Mutating an antibody Fv against a peptidoglycan-binding domain protein

The target, a peptidoglycan-binding domain-containing protein from Alphaproteobacteria: MDAVAGGRLGPGESGRLVEDLQADLAAFGYGLRVHGRYDDETRAVVGAFQRHWRQARVDGIADLETRGRLARLLRERV

The starting Fv: VH: EVKLVESGGGLVQPGGSLTLSCATSGFTIRNSPMYWVRQTPEKRLEWVAYILGGEDNKYYSDAVKGRFTISRDNAKNTLFLQMSRLKSEDTAVYYCARLISSYLAYWGQGTSVTVSS VL: DVVMTQTPLSLPVSLGDQASISCRSSQSLLDEDGISDLHWYLQKPGQSPKLLIYKASNRASGVPDRFSGSGSGTDFTLKISRVEAEDLGVYFCSQRIHSPTVTFGGGTKLEIK

Predicted starting complex, target first:
């Protein structure tokens, strides 16, 4: 999987990728609405996920590493 | 271990109704994005319905919109597909599947629905 | 809807052969990250589909390295370097670039000559 351009989701963005991120965060157990807009609530939840699962940089920005780790954890966790 | 088990399929006449269930374990269905996908007798796979976390975030393919309803019971970890006004083209094996990222990571074993006179 | 076209529809092989399956989409599957939203599933005889490759080239957990996916945009290939009996079944490509719509290829049946 190669990142070409962008590769991160952050405040002000909207669309399918943001919706899928929010759906994955909700499925993981976080309380947030799934509406496809990267709002303050979404940033806060991404930060919370990073504090526990990707501590190298906790900025509330869903880069490819953050998004990939979330998806992998969802596939592997019971 | 993640498991999905569909049930409720059977033989039904055109115009009839049927409710399918998908019992899940190994994850919390609450807020988990889920699909119903069907496999026709010609072995083609078609999406049917999609439910996101949160209220009223339900979507349907054009083929079933207005006739089918997706829902879930979070206390029982169960996903449902209520089907009404069934047609012969609804004949298929129906799968529930869990969406992770953009792909269907887990599928149940399927339940067979036959709509025939 | 995005149309997914697989070739061949049937692929007879001998065990140990290399196999190659093509999937083409009517629209680009590149998302805003430049990552192709193309996934492969294997349906073994009598079983439901199971995830094999996600996002064009990533093997799902437990998938042997003899499986490899490649391609980008609209043209994708699944290769099996040495076919084993457990690889037999029907392979489907799939895309979800425009949520919630998912479309699948028509399938490629891998079978013994």
């Amino acid at each position: 999987m190669d990142a070409v351009a962008g590769g991160r989701l952050g405040p002000g963005e909207s669309g399918r990728l943001v919706e899928d991120l929010q759906a994955d965060l909700a499925a993981f157990g976080y309380g947030l609405r799934v509406h496809g807009r990267y709002d303050d609530e979404t940033r806060a939840v991404v930060g919370a996920f990073q504090r526990h699962w990707r501590q190298a940089r906790v900025d509330g920005i869903a880069d490819l590493e953050t998004r990939g780790r979330l998806a992998r954890l969802l596939r592997e966790r019971v | 271990e993640v498991k999905l088990v569909e049930s409720g399929g059977g033989l039904v006449q055109p115009g009839g109704s049927l409710t399918l269930s998908c019992a899940t374990s190994g994850f919390t269905i609450r807020n988990s994005p889920m699909y119903w996908v069907r496999q026709t007798p010609e072995k083609r796979l078609e999406w049917v319905a999609y439910i996101l976390g949160g209220e009223d975030n339900k979507y349907y393919s054009d083929a079933v919109k207005g006739r089918f309803t997706i829902s879930r019971d979070n206390a029982k970890n169960t996903l449902f597909l209520q089907m009404s006004r069934l047609k012969s083209e609804d004949t298929a094996v129906y799968y529930c599947a869990r969406l992770i990222s953009s792909y269907l990571a887990y599928w149940g074993q399927g339940t067979s629905v036959t709509v025939s006179s | 809807d995005v149309v997914m076209t697989q070739t061949p529809l049937s692929l007879p092989v001998s065990l140990g052969d290399q196999a190659s399956i093509s999937c083409r989409s009517s629209q680009s599957l590149l998302d805003e990250d430049g990552i192709s939203d193309l996934h492969w599933y294997l349906q073994k005889p009598g079983q439901s589909p199971k995830l094999l490759i996600y996002k064009a080239s990533n093997r799902a957990s437990g998938v042997p390295d003899r499986f490899s996916g490649s391609g980008s945009g609209t043209d994708f290939t699944l290769k099996i370097s040495r076919v084993e009996a457990e690889d037999l079944g029907v392979y489907f490509c799939s895309q979800r670039i425009h949520s919630p719509t998912v479309t699948f290829g028509g399938g490629t049946k891998l079978e013994i000559k």

The site was mostly helical, with a charged stretch (Arg16, Glu19, Asp20, Asp24) and a greasier patch (Ala71, Leu74) beside Arg75. The antibody's CDR-H3 covered that patch, while its light chain gathered around Arg16. Antibody residues carry H: or L: and are numbered sequentially along each chain; unprefixed residues are the target's. Every structure and binding effect here was computed, and none was measured. Each design was built on and compared with the incumbent, the best design so far.

L:Asn58Gln was predicted to be harmless. Neither amide kept a steady hold on the target from this CDR-L2 position, so the extra methylene presumably had nothing to affect. The starting Fv remained the incumbent.

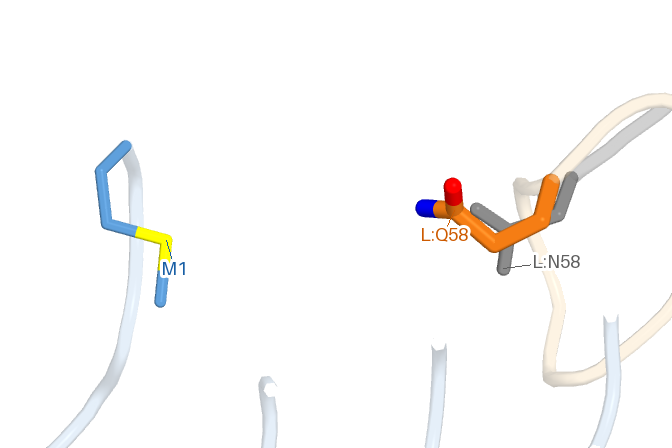
L:Asn58Gln with target Met1, showing the old side chain in gray, the new one in orange and target residues in blue. The close-ups each come from a single predicted structure, whose polar contacts are dashed; some don't hold up in repeat predictions, and the text doesn't count them.

The calculation disfavored L:Arg96Lys. In CDR-L3, the arginine had formed a salt bridge with Asp20, despite lying near Arg16. Lysine lost the bridge and only grazed Arg16. Charge alone was evidently insufficient, perhaps because Asp20 needed the reach and broad hydrogen-bonding edge of a guanidinium.

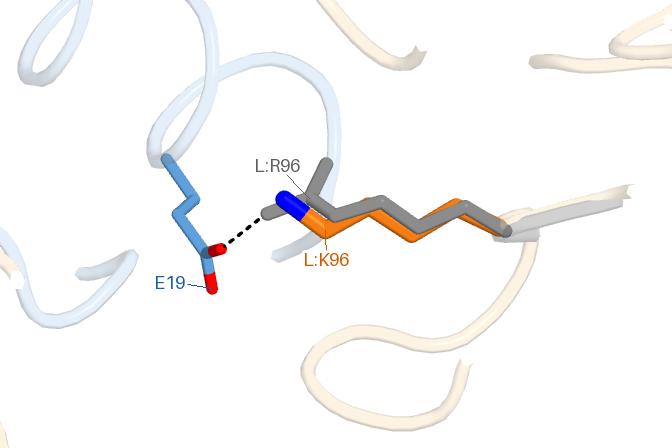
L:Arg96Lys with target Glu19, the old binder overlaid on the new pose.

H:Gly26Ser was predicted to be helpful and became the incumbent. Glycine at this CDR-H1 position had brushed Arg77, and serine brushed Val78 as well. Such faint contacts hardly explain the gain, though serine may have steadied the loop.

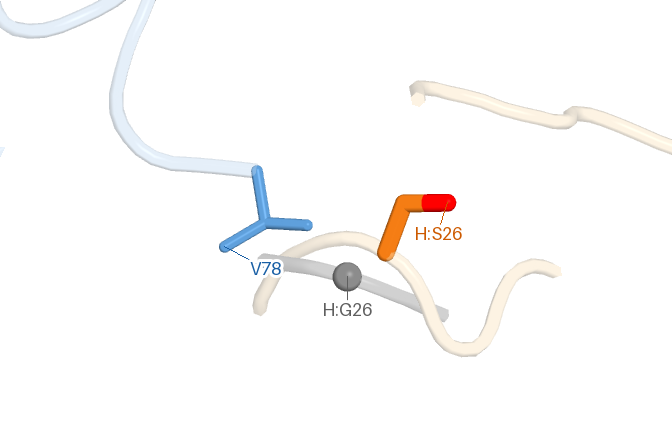
H:Gly26Ser with target Val78.

L:Asp31Trp with L:Ile35Phe was strongly disfavored. In CDR-L1, the aspartate had paired with Arg16 and the isoleucine had rested against Leu64. The variant could not be placed reliably on the target. Lost charge pairing or aromatic crowding could each have been responsible.

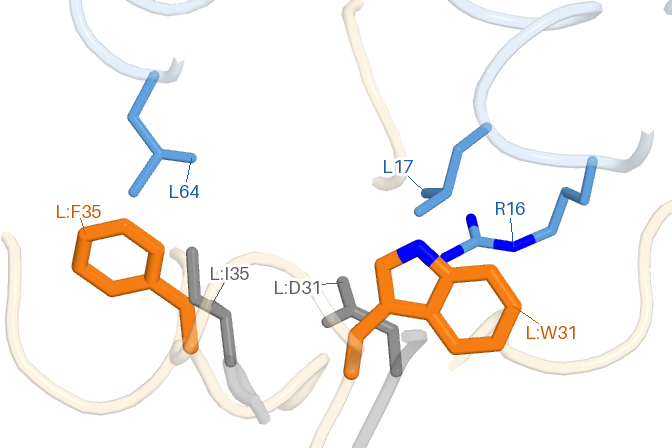
L:Asp31Trp and L:Ile35Phe overlaid on the earlier pose, with target Arg16, Leu17 and Leu64.

H:Glu55Tyr plus H:Ile100Leu was predicted to be harmful. The CDR-H2 tyrosine hydrogen-bonded to Arg33, which glutamate had only skimmed, and leaned on His35. But where the CDR-H3 isoleucine had nestled against Ala71, Leu74 and Arg75, leucine kept only Leu74. The pose shifted, and H:Tyr103 and H:Tyr106 lost their hydrogen bonds to Arg75. Those losses may have outweighed the new contacts.

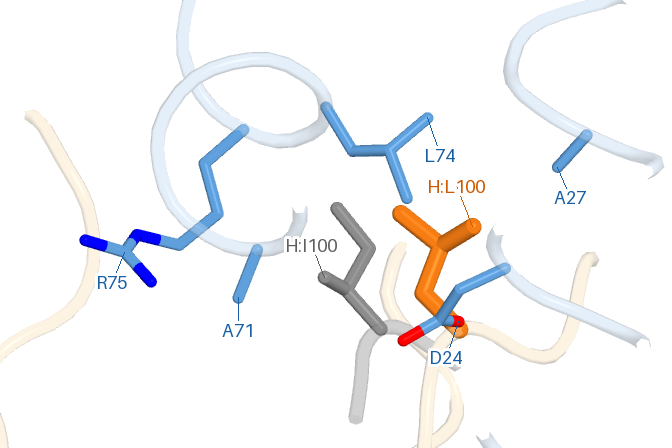
H:Ile100Leu with target Ala71, Leu74 and Arg75.

The calculation came out heavily against H:Asn57Arg with H:Ile100Lys. The CDR-H2 asparagine had only brushed Val34, whereas the isoleucine had covered the greasy patch. No dependable pose emerged. A positive charge on that patch beside Arg75 was a plausible cause, though the pairing left this unresolved.

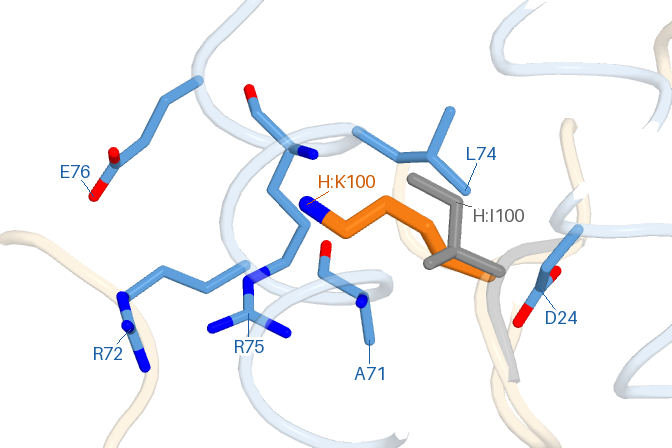
H:Ile100Lys overlaid on the earlier pose, with target Ala71, Leu74 and Arg75.

H:Leu52Asn with H:Ile100Glu was predicted to be very harmful. The CDR-H2 leucine had lain against Glu19 and Val34, while asparagine merely skimmed Val34 and His35. Glutamate gave up the isoleucine's packing and sat near the like-charged Asp24, and the pose moved. Both mutations replaced nonpolar contact with a polar group, so either could have been costly.

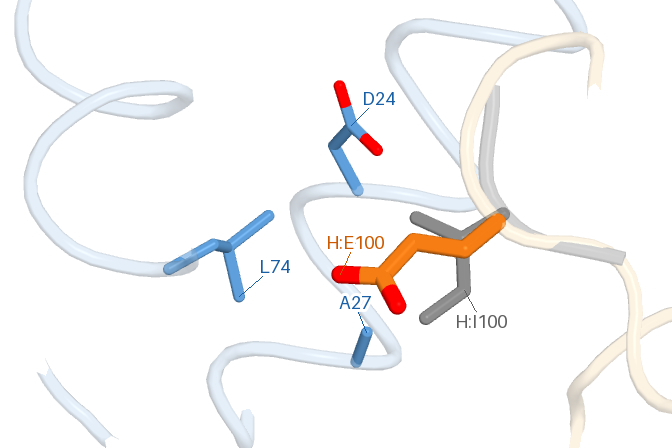
H:Ile100Glu with target Asp24, Ala27 and Leu74, the old binder overlaid on the new pose.

L:Tyr54Arg made no real difference to the calculation and was not kept. This framework tyrosine had lain against Arg75, and arginine did too, despite the shared charge. Arginines can stack on one another, which may have offset the repulsion.

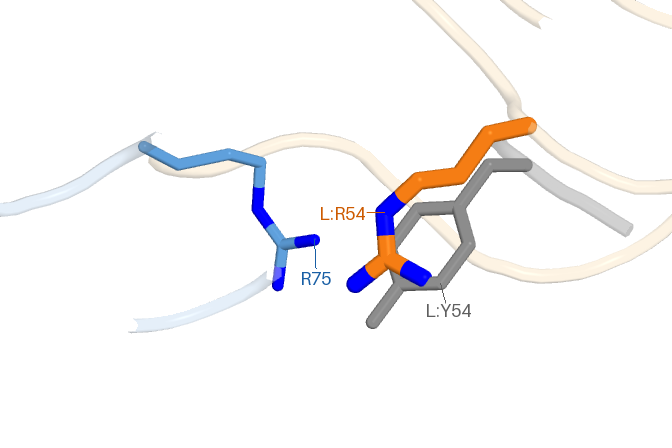
L:Tyr54Arg with target Arg75.

L:Tyr54Glu combined with L:Ser99Gln was strongly disfavored. Glutamate traded packing on Arg75 for a salt bridge to it. The CDR-L3 glutamine kept serine's contact with Arg16 and added a backbone hydrogen bond, but L:Asp31 lost its bridge to Arg16. The new polar contacts may not have repaid what was lost.

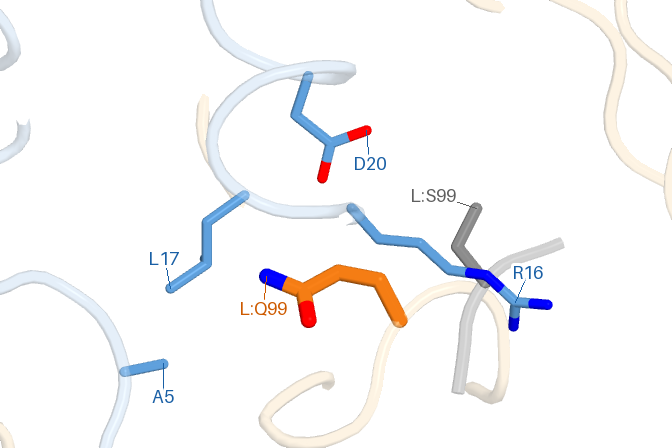
L:Ser99Gln with target Arg16, Leu17 and Asp20.

H:Ser32Asp with L:Tyr54Phe was predicted to be harmful. Phenylalanine still rested on Arg75, and the CDR-H1 aspartate grazed Ala26 as well as Ala27, which serine had brushed. However, H:Ile100 slipped off Ala71 and Arg75, and H:Tyr106 lost its bond to the Arg75 backbone. A carboxylate facing alanines was a likely but unconfirmed culprit.

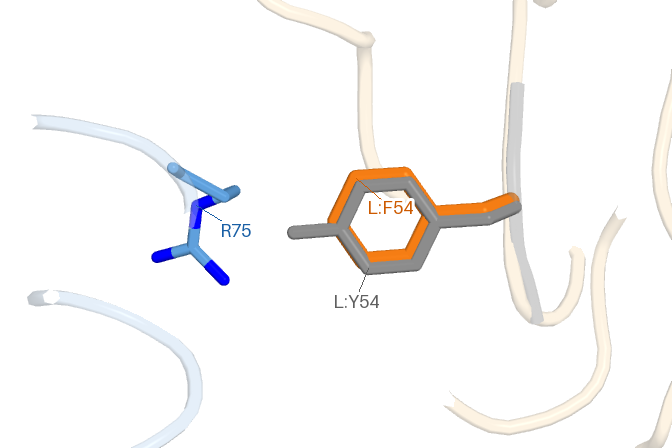
L:Tyr54Phe with target Arg75, the old binder overlaid on the new pose.

On its own, H:Ile100Tyr was disfavored. The ring left the isoleucine's place on Ala71, Leu74 and Arg75 and settled on Ala27. The pose shifted, and both H:Tyr103 and H:Tyr106 lost their hydrogen bonds to Arg75. The patch apparently suited a compact side chain better.

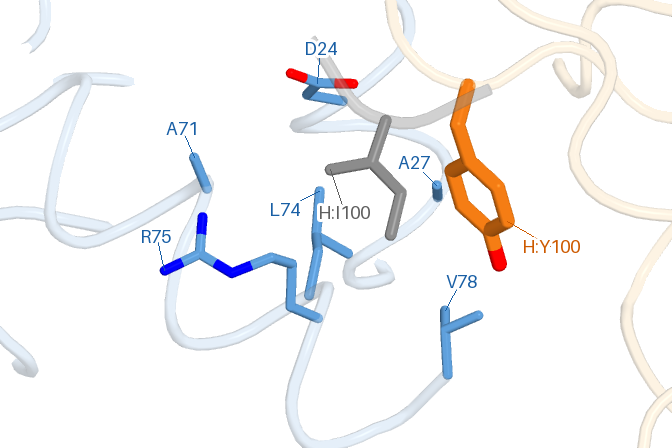
H:Ile100Tyr with target Ala27, Ala71, Leu74 and Arg75.

H:Ser32Trp was predicted to be severely harmful. Serine had only brushed Ala27, yet with tryptophan the complex had no reliable pose. There was probably no room for an indole.

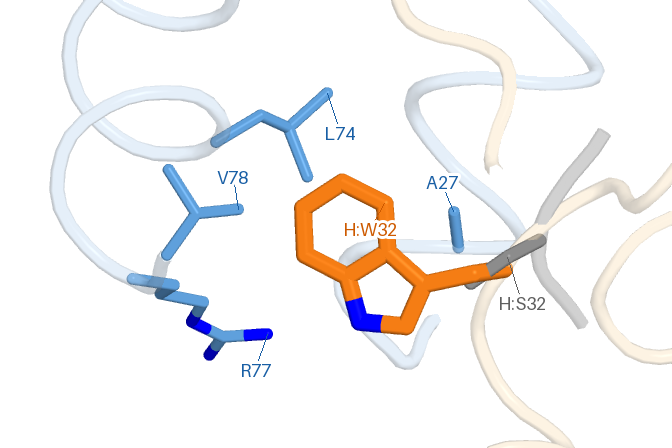
H:Ser32Trp overlaid on the earlier pose, with target Ala27, Leu74, Arg77 and Val78.

The calculation favored H:Ser32Ala, which joined H:Gly26Ser in the incumbent. Alanine touched Ala27 as lightly as serine had, so no new contact accounted for the gain. Together with the aspartate and tryptophan results, this suggested a tight spot preferring something small and nonpolar.

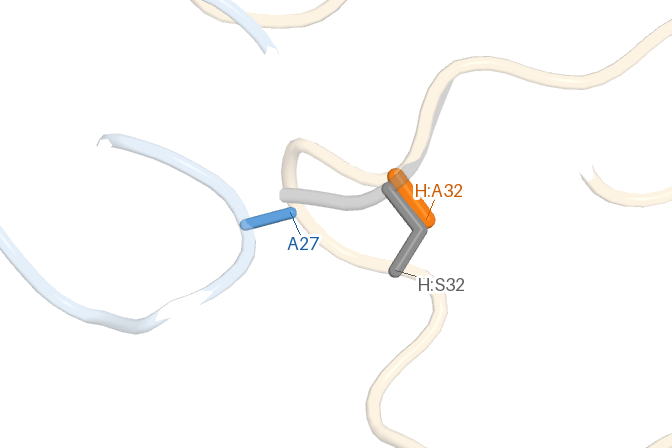
H:Ser32Ala with target Ala27.

H:Tyr103Arg with H:Tyr106His was heavily disfavored. Both CDR-H3 tyrosines had hydrogen-bonded to Arg75, with H:Tyr106 binding its backbone and also packing against it. Arginine found no stable partner, and histidine only grazed Val78. The pose shifted and H:Ile100 lost Ala71 and Arg75, suggesting that one or both tyrosines had helped seat the loop.

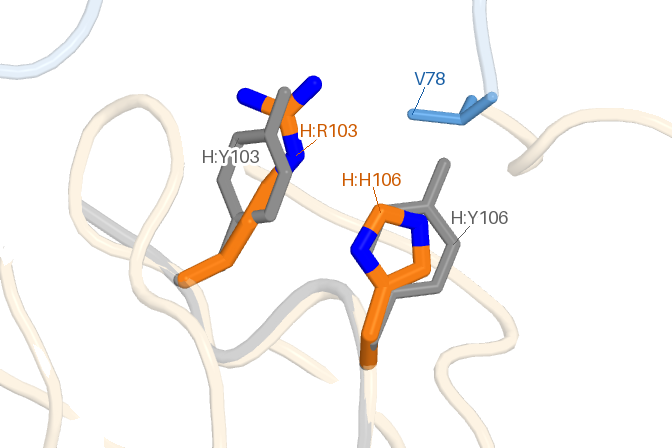
H:Tyr103Arg and H:Tyr106His with target Val78, the old binder overlaid on the new pose.

H:Ser101Asp with H:Ser102Gly was predicted to be helpful, and both entered the incumbent. In CDR-H3, aspartate kept serine's backbone hydrogen bond to Asp24 and added packing on Ala71, although its charge lay near Asp24. Glycine brushed only Asp20, where serine had also brushed Arg16. The added packing or a more flexible loop may have helped, but neither mutation was tested alone.

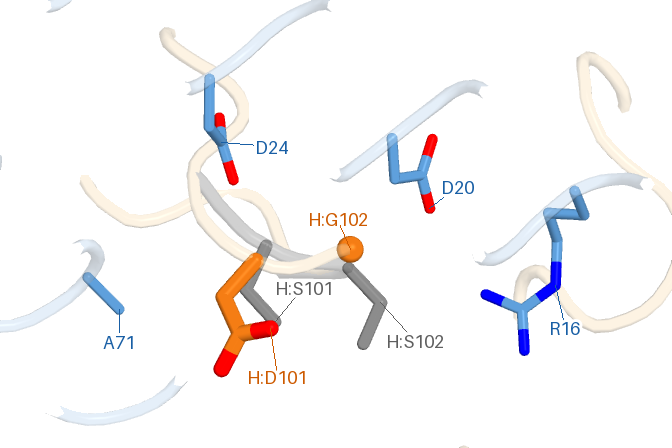
H:Ser101Asp and H:Ser102Gly with target Arg16, Asp20, Asp24 and Ala71.

The calculation disfavored H:Tyr50Asn with L:Asp33Phe. The CDR-H2 tyrosine had skimmed Asp20, and asparagine made no lasting contact. The CDR-L1 aspartate had hydrogen-bonded to the Gly7 backbone and paired with Arg67. Phenylalanine replaced those bonds with broad packing that included Leu9, Leu17 and Leu64, while L:Asp31 lost its bridge to Arg16. More contact brought no predicted benefit, though the blame could not be apportioned.

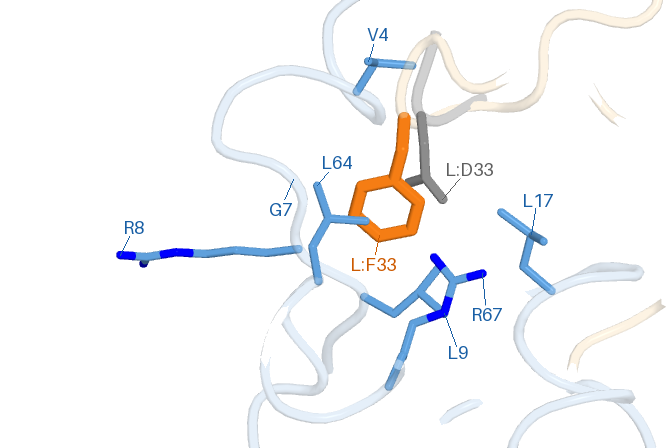
L:Asp33Phe with target Gly7, Leu9, Leu17, Leu64 and Arg67.

H:Ile100Asn was predicted to be very harmful. Asparagine kept Leu74 but lost Ala71 and Arg75, and the H:Tyr103 hydrogen bond to Arg75 disappeared. Since asparagine is not far from isoleucine in size, polarity was the likelier problem.

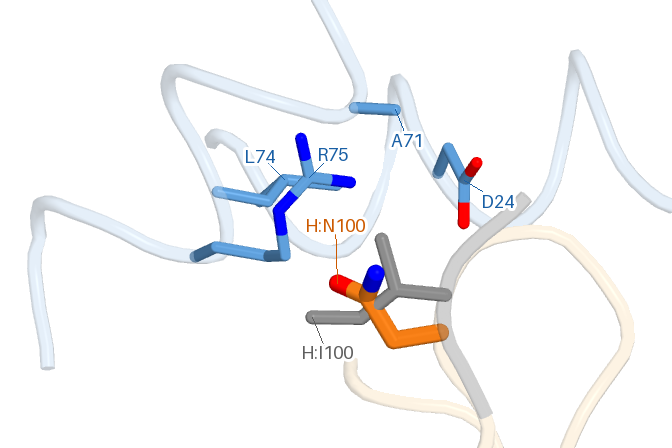
H:Ile100Asn with target Asp24, Ala71, Leu74 and Arg75.

H:Tyr59Lys with L:Asp33Leu was predicted to be harmless but did not displace the incumbent. Lysine gave up the CDR-H2 tyrosine's faint touch on Glu19. Leucine exchanged the aspartate's polar bonds for packing on Gly7, Leu9 and Leu17, and L:Asp31 again lost its Arg16 bridge. The nonpolar contact may have roughly compensated, so L:Asp33 appeared replaceable.

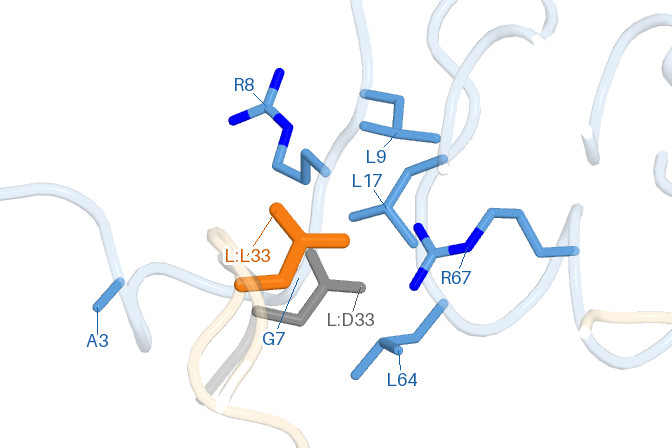
L:Asp33Leu with target Gly7, Leu9, Leu17 and Arg67.

The best design carried H:Gly26Ser, H:Ser32Ala, H:Ser101Asp and H:Ser102Gly. The calculation strongly favored it over the starting Fv and modelled its interface with confidence.

Its sequence: VH: EVKLVESGGGLVQPGGSLTLSCATSSFTIRNAPMYWVRQTPEKRLEWVAYILGGEDNKYYSDAVKGRFTISRDNAKNTLFLQMSRLKSEDTAVYYCARLIDGYLAYWGQGTSVTVSS VL: DVVMTQTPLSLPVSLGDQASISCRSSQSLLDEDGISDLHWYLQKPGQSPKLLIYKASNRASGVPDRFSGSGSGTDFTLKISRVEAEDLGVYFCSQRIHSPTVTFGGGTKLEIK

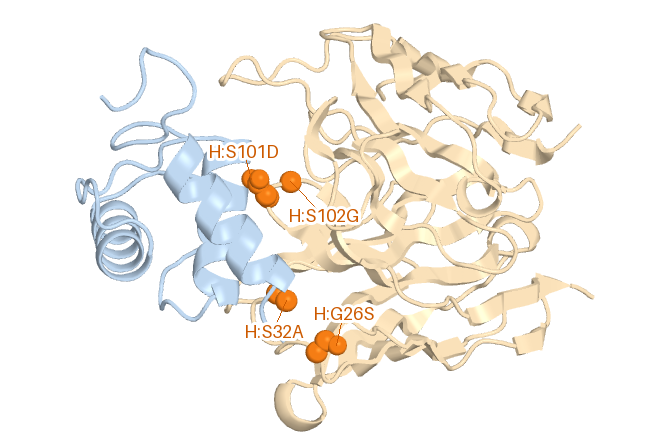
The final complex, with the target in pale blue, the binder in pale orange and side chains that differ from the start as orange spheres.

For this target, the predictions favored a compact hydrophobic side chain on Ala71, Leu74 and Arg75. Every design that replaced H:Ile100 fared worse, although only tyrosine and asparagine were tested alone. They also favored keeping H:Tyr103 and H:Tyr106 as hydrogen-bond partners for Arg75, and arginine at L:96 opposite Asp20. The best design retained L:Asp31 and L:Asp37 against Arg16, and H:Leu52 against Glu19, Ala23 and Val34, though these were never probed singly.

The predicted gains came from small residues: serine at H:26, alanine at H:32 facing Ala27, and the aspartate and glycine pair at H:101 and H:102. There was some latitude at L:33, L:54 and L:58. The calculation argued against bulk at H:32, polar or aromatic side chains at H:100, and new contacts that came at the cost of the grip around Arg75.